Engineer: The target is a UPF0033 domain-containing protein from Burkholderiales: MTRDSLPAQEPDAAVPAAGPVTAPAADLEIDATGLACPLPILRAKKALAQLVSGQVLKVTTTDRNAIRDFQAFSRQTGNALLLQEENAGQGVHYLRRR

The starting nanobody, numbered sequentially along its chain, is: QVQLQESGGGLVQAGGSLRLSCAASGSTYRLISMGWYRQAPGKEREQVAGISDRGRTYYADSVKGRFTISRDNDTVYLQMNSLKPEDTAVYYCAAVYLVDPRTGSGIRYWGQGTQVTVSS

Analyst: Every structure and outcome here is predicted by computation, and none is measured.

Engineer: What does Arg108→Gln/Tyr109→Phe do in the nanobody's CDR3?

Analyst: The mutant ranks lower. It gives up a positive charge and a hydroxyl, but neither it nor the starting design has a reliable pose, so contacts cannot explain the drop.

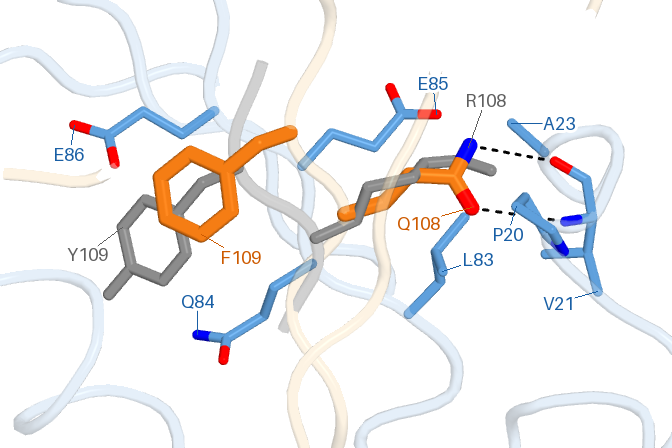
Arg108→Gln/Tyr109→Phe near target Val21 and Leu83 to Glu86, with old side chains gray, new ones orange and target residues blue. Each close-up shows one of several predicted models, with close polar atoms joined by dashes; only those that persist from model to model count as bonds in the text.

Engineer: How about Ser33→Met in CDR1 with Val96→Ile/Arg108→Lys in CDR3?

Analyst: The ranking is about unchanged, though a pose emerges. Met33 and Ile96 rest against target Val21. Lys108 hydrogen-bonds to that valine's backbone, lies against target Glu85 and pairs its own backbone with target Gln84 and Glu86. These contacts bring no advantage, and the starting design remains the parent.

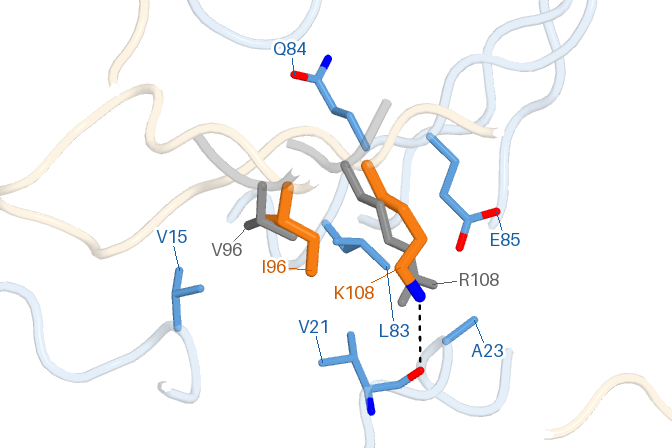
Arg108→Lys/Val96→Ile beside target Val21 and Leu83 to Glu85.

Engineer: And Ser52→Thr/Tyr58→Arg in CDR2?

Analyst: This ranks higher and becomes the parent. The uncertain placement gives way to a defined one, with Thr52 against target Ala18 and Arg58 against target Pro20. Threonine's extra methyl may suit that small nonpolar loop residue, but the two mutations' effects cannot be separated.

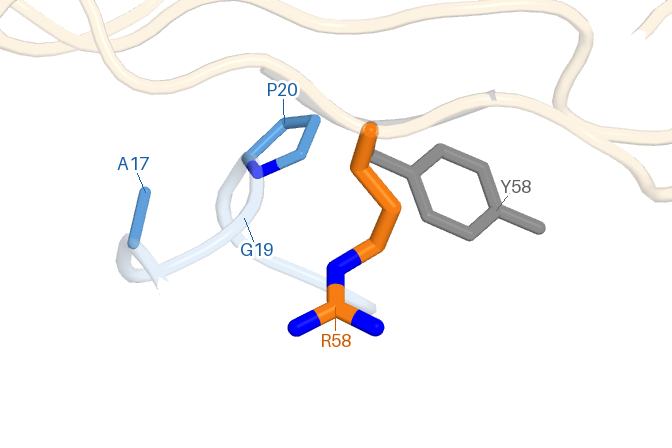
Tyr58→Arg near target Ala17, Gly19 and Pro20, with the old binder laid onto the new pose.

Engineer: What comes of Ser33→Thr/Gly50→Phe/Arg108→Thr, one in each CDR?

Analyst: It ranks far lower, with no dependable pose. In the parent, Arg108 forms a salt bridge with target Glu85, hydrogen-bonds to the backbone of target Val21, lies against Leu83 and pairs backbones with Gln84 and Glu86. Threonine lacks its charge and reach. Ser33 and Gly50 only graze target Pro20, but a phenyl ring at 50 could also crowd that loop.

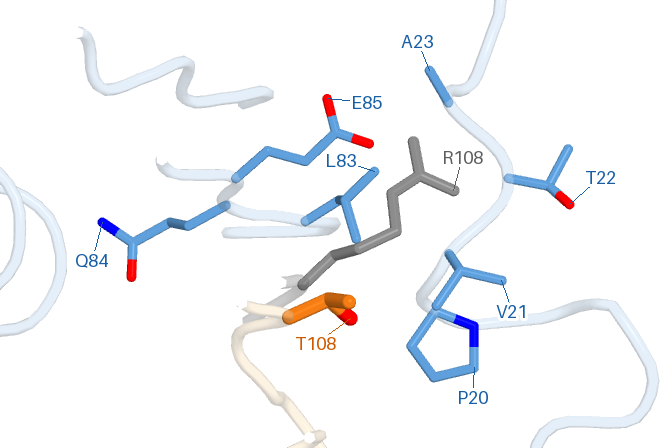
Arg108→Thr beside target Val21 and Leu83 to Glu85.

Engineer: What about Arg54→Tyr/Arg56→Gly in CDR2?

Analyst: That ranks lower, and the placement becomes uncertain. The parent's Arg56 rests on target Asp12, while Arg54 brushes target Gln9 and Asp12. Removing both positive charges plausibly weakens the predicted attraction to this acidic stretch.

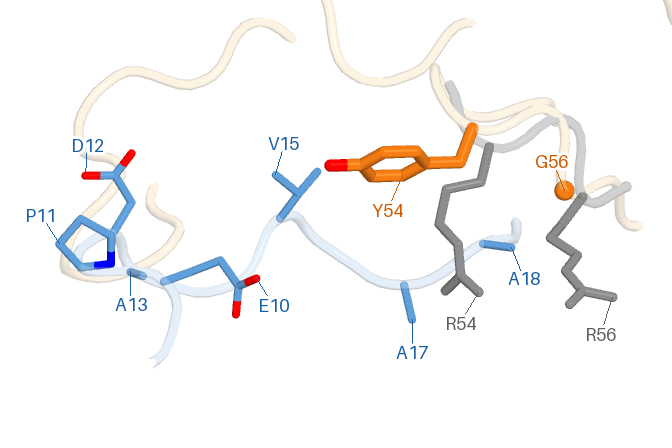
Arg54→Tyr/Arg56→Gly near target Glu10, Pro11 and Asp12.

Engineer: Take Arg56→Phe in CDR2 with Val99→His in CDR3.

Analyst: The mutant ranks far lower and has no clear pose. Phenylalanine cannot complement target Asp12 as arginine can, and histidine is larger and more polar than the valine that sits against Gln71 on the target's helix. Either could be responsible.

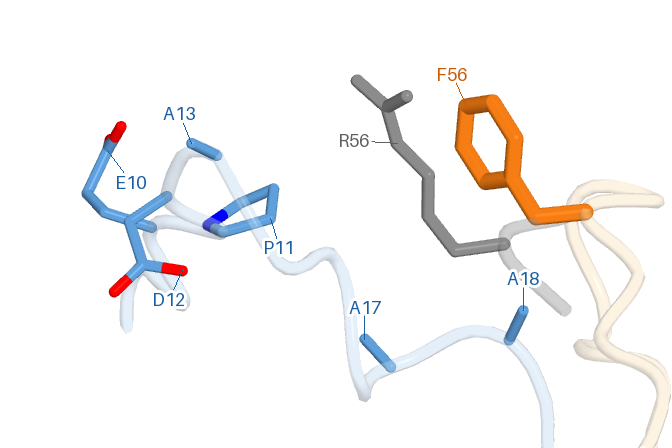
Arg56→Phe near target Glu10, Asp12 and Ala13.

Engineer: Suppose the charges are reversed, with Arg54→Asp/Arg56→Asp?

Analyst: It ranks below the parent, without a trustworthy pose. Aspartates now occupy the positions that faced target Asp12, so repulsion is a reasonable inference, although uncharged replacements also fell short.

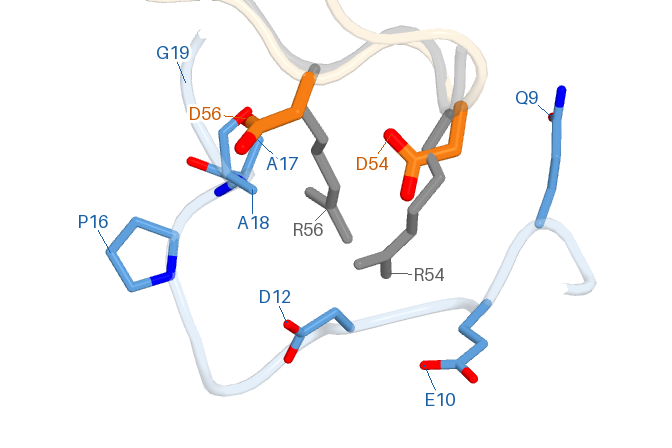
Arg54→Asp/Arg56→Asp near target Gln9, Glu10 and Asp12, with the mutant laid onto the parent's pose.

Engineer: How does Arg56→Ser/Tyr109→Asn fare?

Analyst: Lower in the ranking, with its placement unresolved. The parent has Arg56 against target Asp12 and the Tyr109 ring against Glu86 on the target's strand. Both replacements are smaller and probably cover those residues less well.

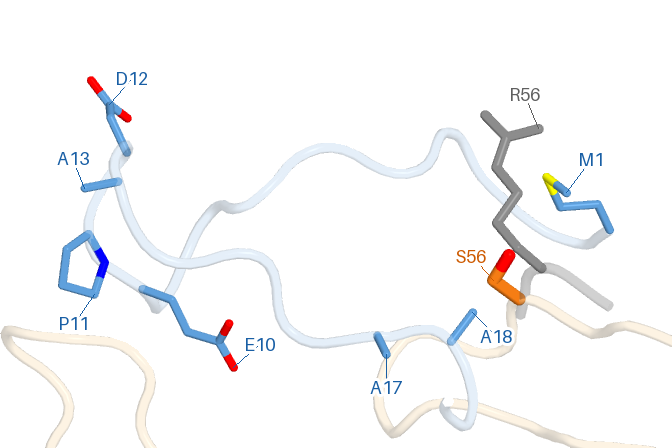
Arg56→Ser near target Pro11, Asp12 and Ala13.

Engineer: And Asp53→Thr/Arg54→Phe in CDR2 with Ser105→Ile in CDR3?

Analyst: This mutant ranks lower and does not settle into a pose. Asp53 has no lasting target contact in the parent, and Arg54 touches only lightly. Ser105, however, hydrogen-bonds to the backbone of target Leu81. Losing its hydroxyl may matter, though that change is not isolated.

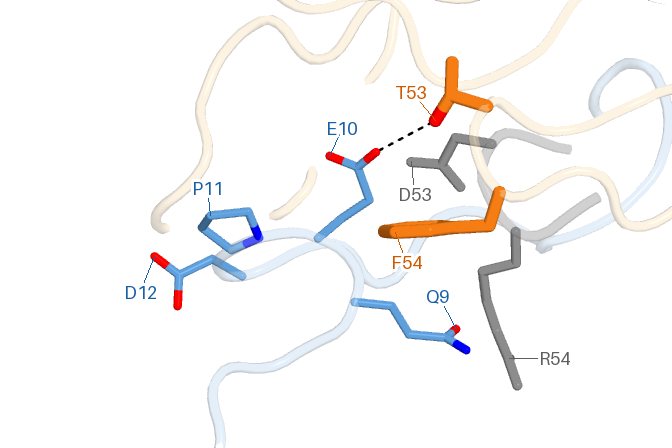
Asp53→Thr/Arg54→Phe near target Gln9 to Asp12.

Engineer: What happens with Ser33→Arg/Arg54→Pro?

Analyst: It ranks lower, with no convincing pose. The original residues only skim the target, Ser33 at Pro20 and Arg54 at Gln9 and Asp12, so lost contacts explain little. Arginine may be awkward beside the nonpolar target loop, or proline may distort CDR2.

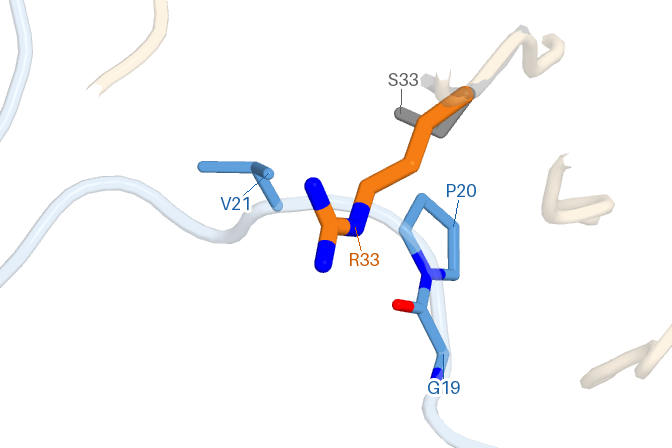
Ser33→Arg near target Gly19, Pro20 and Val21, with the mutant laid onto the parent's pose.

Engineer: What about Ile32→Val in CDR1 with Gly106→Leu in CDR3?

Analyst: That ranks far higher and is the new parent. Val32 meets target Val15, where isoleucine had no steady contact. Leu106 keeps glycine's backbone bond with target Gln84 and adds a side chain against target Pro16. The pose shifts, bringing Arg58 onto target Ala18 and Arg108 onto target Val21. Together, the mutations seem to give this hydrophobic loop a matching surface.

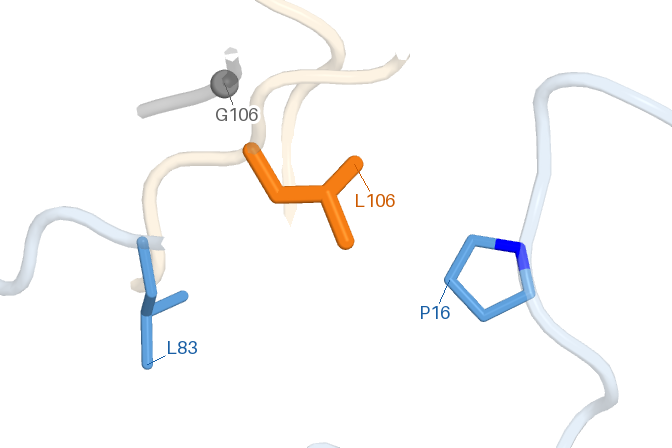
Gly106→Leu beside target Pro16 and Leu83.

Engineer: How does Arg58→Glu/Tyr109→Glu compare?

Analyst: It ranks lower. Arg58 lies against target Ala18 and Gly19, whereas Glu58 only grazes Ala18 and Pro20. Glu109 still touches target Glu86, but puts like charges together. Thinner packing and repulsion probably both contribute.

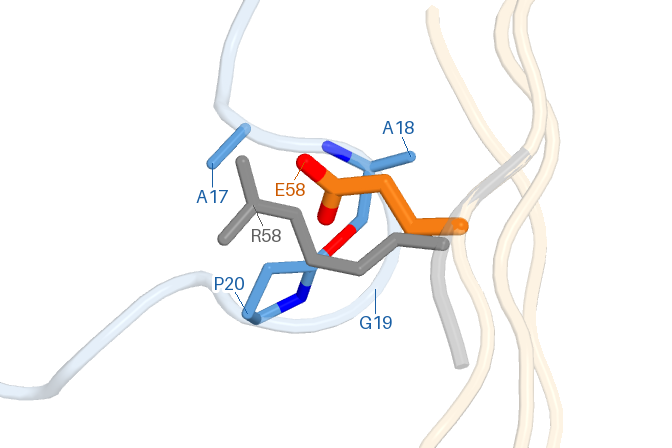
Arg58→Glu beside target Ala17 to Pro20.

Engineer: And Val32→Leu/Arg58→Tyr with Leu98→Arg in CDR3?

Analyst: The mutant ranks about level, so the parent stays. Leu32 contacts target Pro16 instead of Val15, and Tyr58 extends arginine's coverage to target Pro20. Arg98 hydrogen-bonds to the backbone of target Ala14, which leucine only brushed. The nanobody's framework Gln47 loses its hold on Pro20, perhaps offsetting those gains.

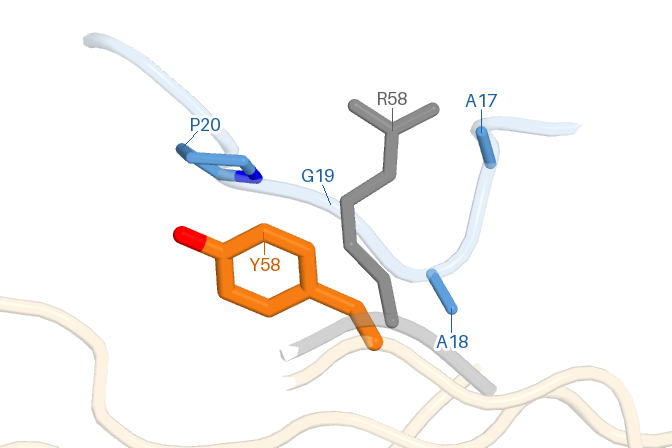
Arg58→Tyr beside target Ala17 to Pro20.

Engineer: What does Arg58→Phe/Leu106→Phe/Tyr109→His give?

Analyst: A design that ranks lower, despite new contacts. Phe58 adds target Pro20 to Ala18 and Gly19. Phe106 spreads from target Pro16 onto Ala14 and Val15, keeping its backbone bond, and His109 adds a hydrogen bond to target Glu86. Our Gln47 loses Pro20 again, but the contacts do not clearly explain the decline.

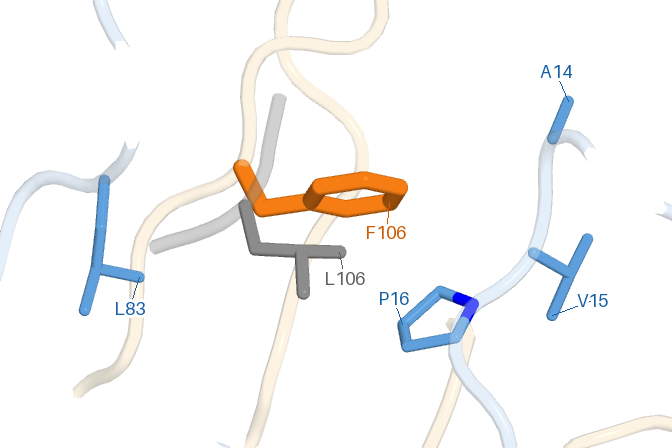
Leu106→Phe beside target Ala14, Val15, Pro16 and Leu83.

Engineer: How about Arg58→Tyr/Ile107→Leu/Tyr109→His?

Analyst: This one ranks higher and takes over as parent. Tyr58, the starting residue restored, lays its ring across target Ala18, Gly19 and Pro20. Leu107 keeps isoleucine's contacts with target Ile67 and Gln84 and also reaches Glu85. His109 still rests on target Glu86 and now hydrogen-bonds to it. Tyr58 and His109 each appeared in mutants that did not improve, so the credit belongs to the combination.

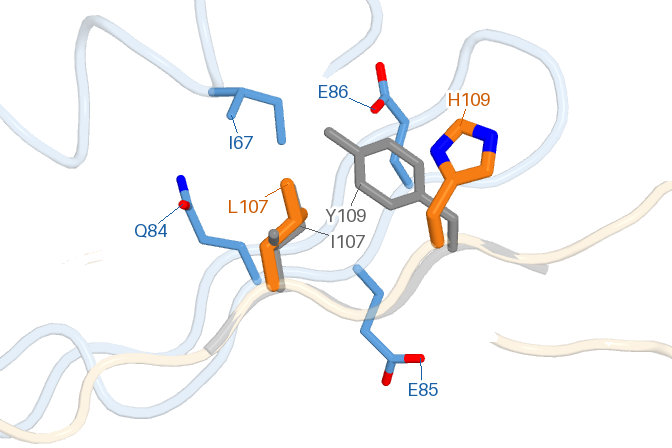
Ile107→Leu/Tyr109→His beside target Ile67 and Gln84 to Glu86.

Engineer: What about Ile51→Thr/Arg56→Gln in CDR2 with Ser105→Arg?

Analyst: It ranks far lower. Positions 51 and 56 only skim the target around Ala18, before and after. Arg105 trades serine's hydrogen bond to the target Leu81 backbone for packing against Leu81 and Gln71, and brings its charge close to target Arg75. Our Tyr29 loses its hydrogen bond to Gln71, and Val99 its contact there. Crowding and repulsion at the helix are plausible causes.

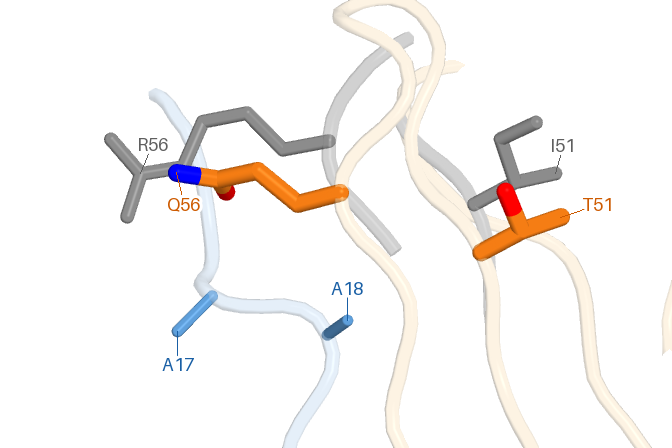
Ile51→Thr/Arg56→Gln near target Ala17 and Ala18.

Engineer: And Gly104→Pro/Arg108→Ser in CDR3?

Analyst: That ranks lower. Ser108 keeps the backbone pairing with target Gln84 and Glu86, but loses the Glu85 salt bridge and all contact with target Val21. Pro104 grazes target Leu81 and Leu82, where glycine had no stable contact. As the pose shifts, our Thr103 and Leu106 engage Leu82 and Tyr29 packs against Gln71, while Leu107 leaves Glu85. Those gains apparently fail to replace what arginine supplied.

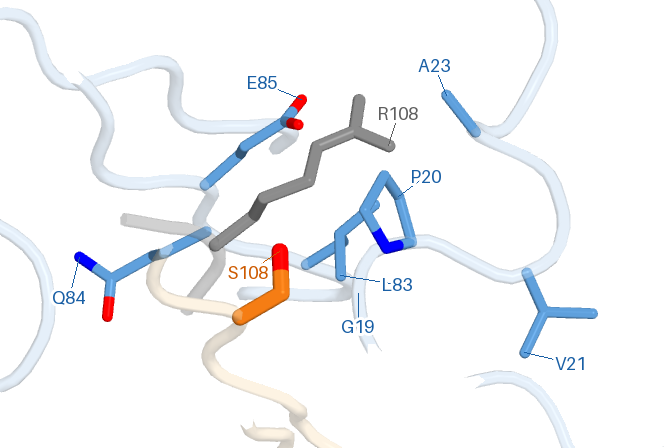
Arg108→Ser beside target Val21 and Leu83 to Glu85.

Engineer: What does Gly50→Ala/Leu106→Phe do?

Analyst: The mutant ranks far lower. Ala50 brushes target Ala18 just as glycine does, while Phe106 keeps its backbone bond and again spreads over target Ala14 to Pro16. The pose moves, and our Gln47 loses its hydrogen bond to the Ala18 backbone. Added bulk at either position may displace the target loop.

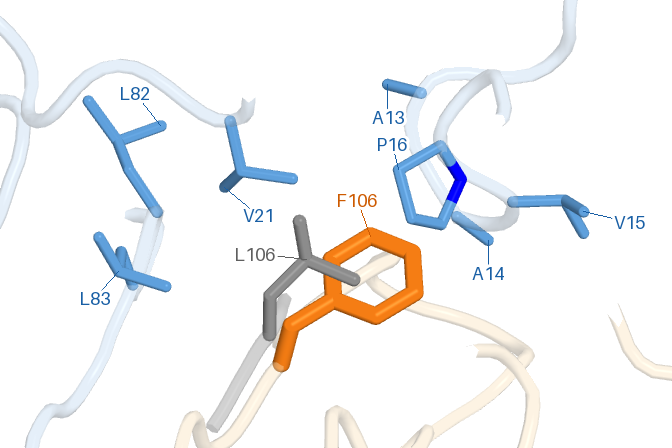
Leu106→Phe beside target Ala14, Val15, Pro16 and Leu83.

Engineer: Which design comes out on top?

Analyst: The one carrying Ile32→Val/Ser52→Thr/Gly106→Leu/Ile107→Leu/Tyr109→His. It ranks far higher than the start and has a confidently predicted interface: QVQLQESGGGLVQAGGSLRLSCAASGSTYRLVSMGWYRQAPGKEREQVAGITDRGRTYYADSVKGRFTISRDNDTVYLQMNSLKPEDTAVYYCAAVYLVDPRTGSLLRHWGQGTQVTVSS

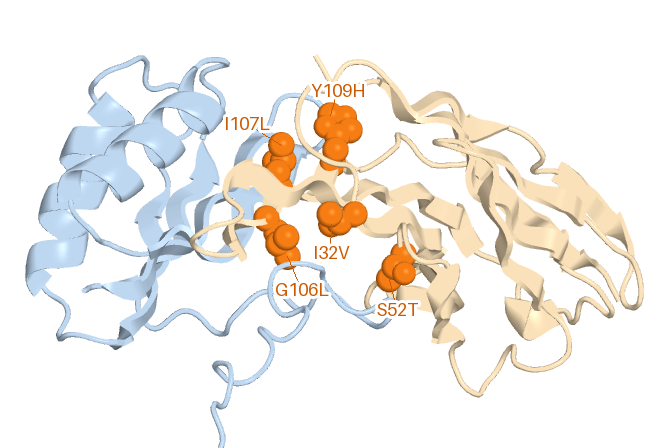
The whole complex, with the target pale blue, the binder pale orange and side chains that differ from the start as orange spheres.

Engineer: So what does this target want from a binder?

Analyst: The predictions favor a CDR3 that pairs backbones with the target's strand at Gln84 and Glu86, through binder Leu106, Arg108 and framework Trp110. Position 108 suits a long, positive side chain reaching target Val21 and Glu85. Around it, the favored residues are a small hydrogen-bonding Ser105 for target Leu81, an aliphatic Leu107 for Ile67 and His109 for Glu86.

The target's loop from Val15 to Pro20 appears to prefer moderate nonpolar surfaces, supplied by binder Val32, Leu106, Thr52 and the Tyr58 ring, with Gln47 bonding to its backbone. Binder Arg54 forms a salt bridge with target Asp12, while Tyr29 and Val99 hold target Gln71.

The predictions disfavor acids facing target Asp12 or Glu86, a positive charge near target Arg75, replacing the CDR2 arginines, shorter side chains at binder 108, and extra bulk at 50 or beyond leucine at 106. Because the mutations came in groups, each single-position preference remains an inference.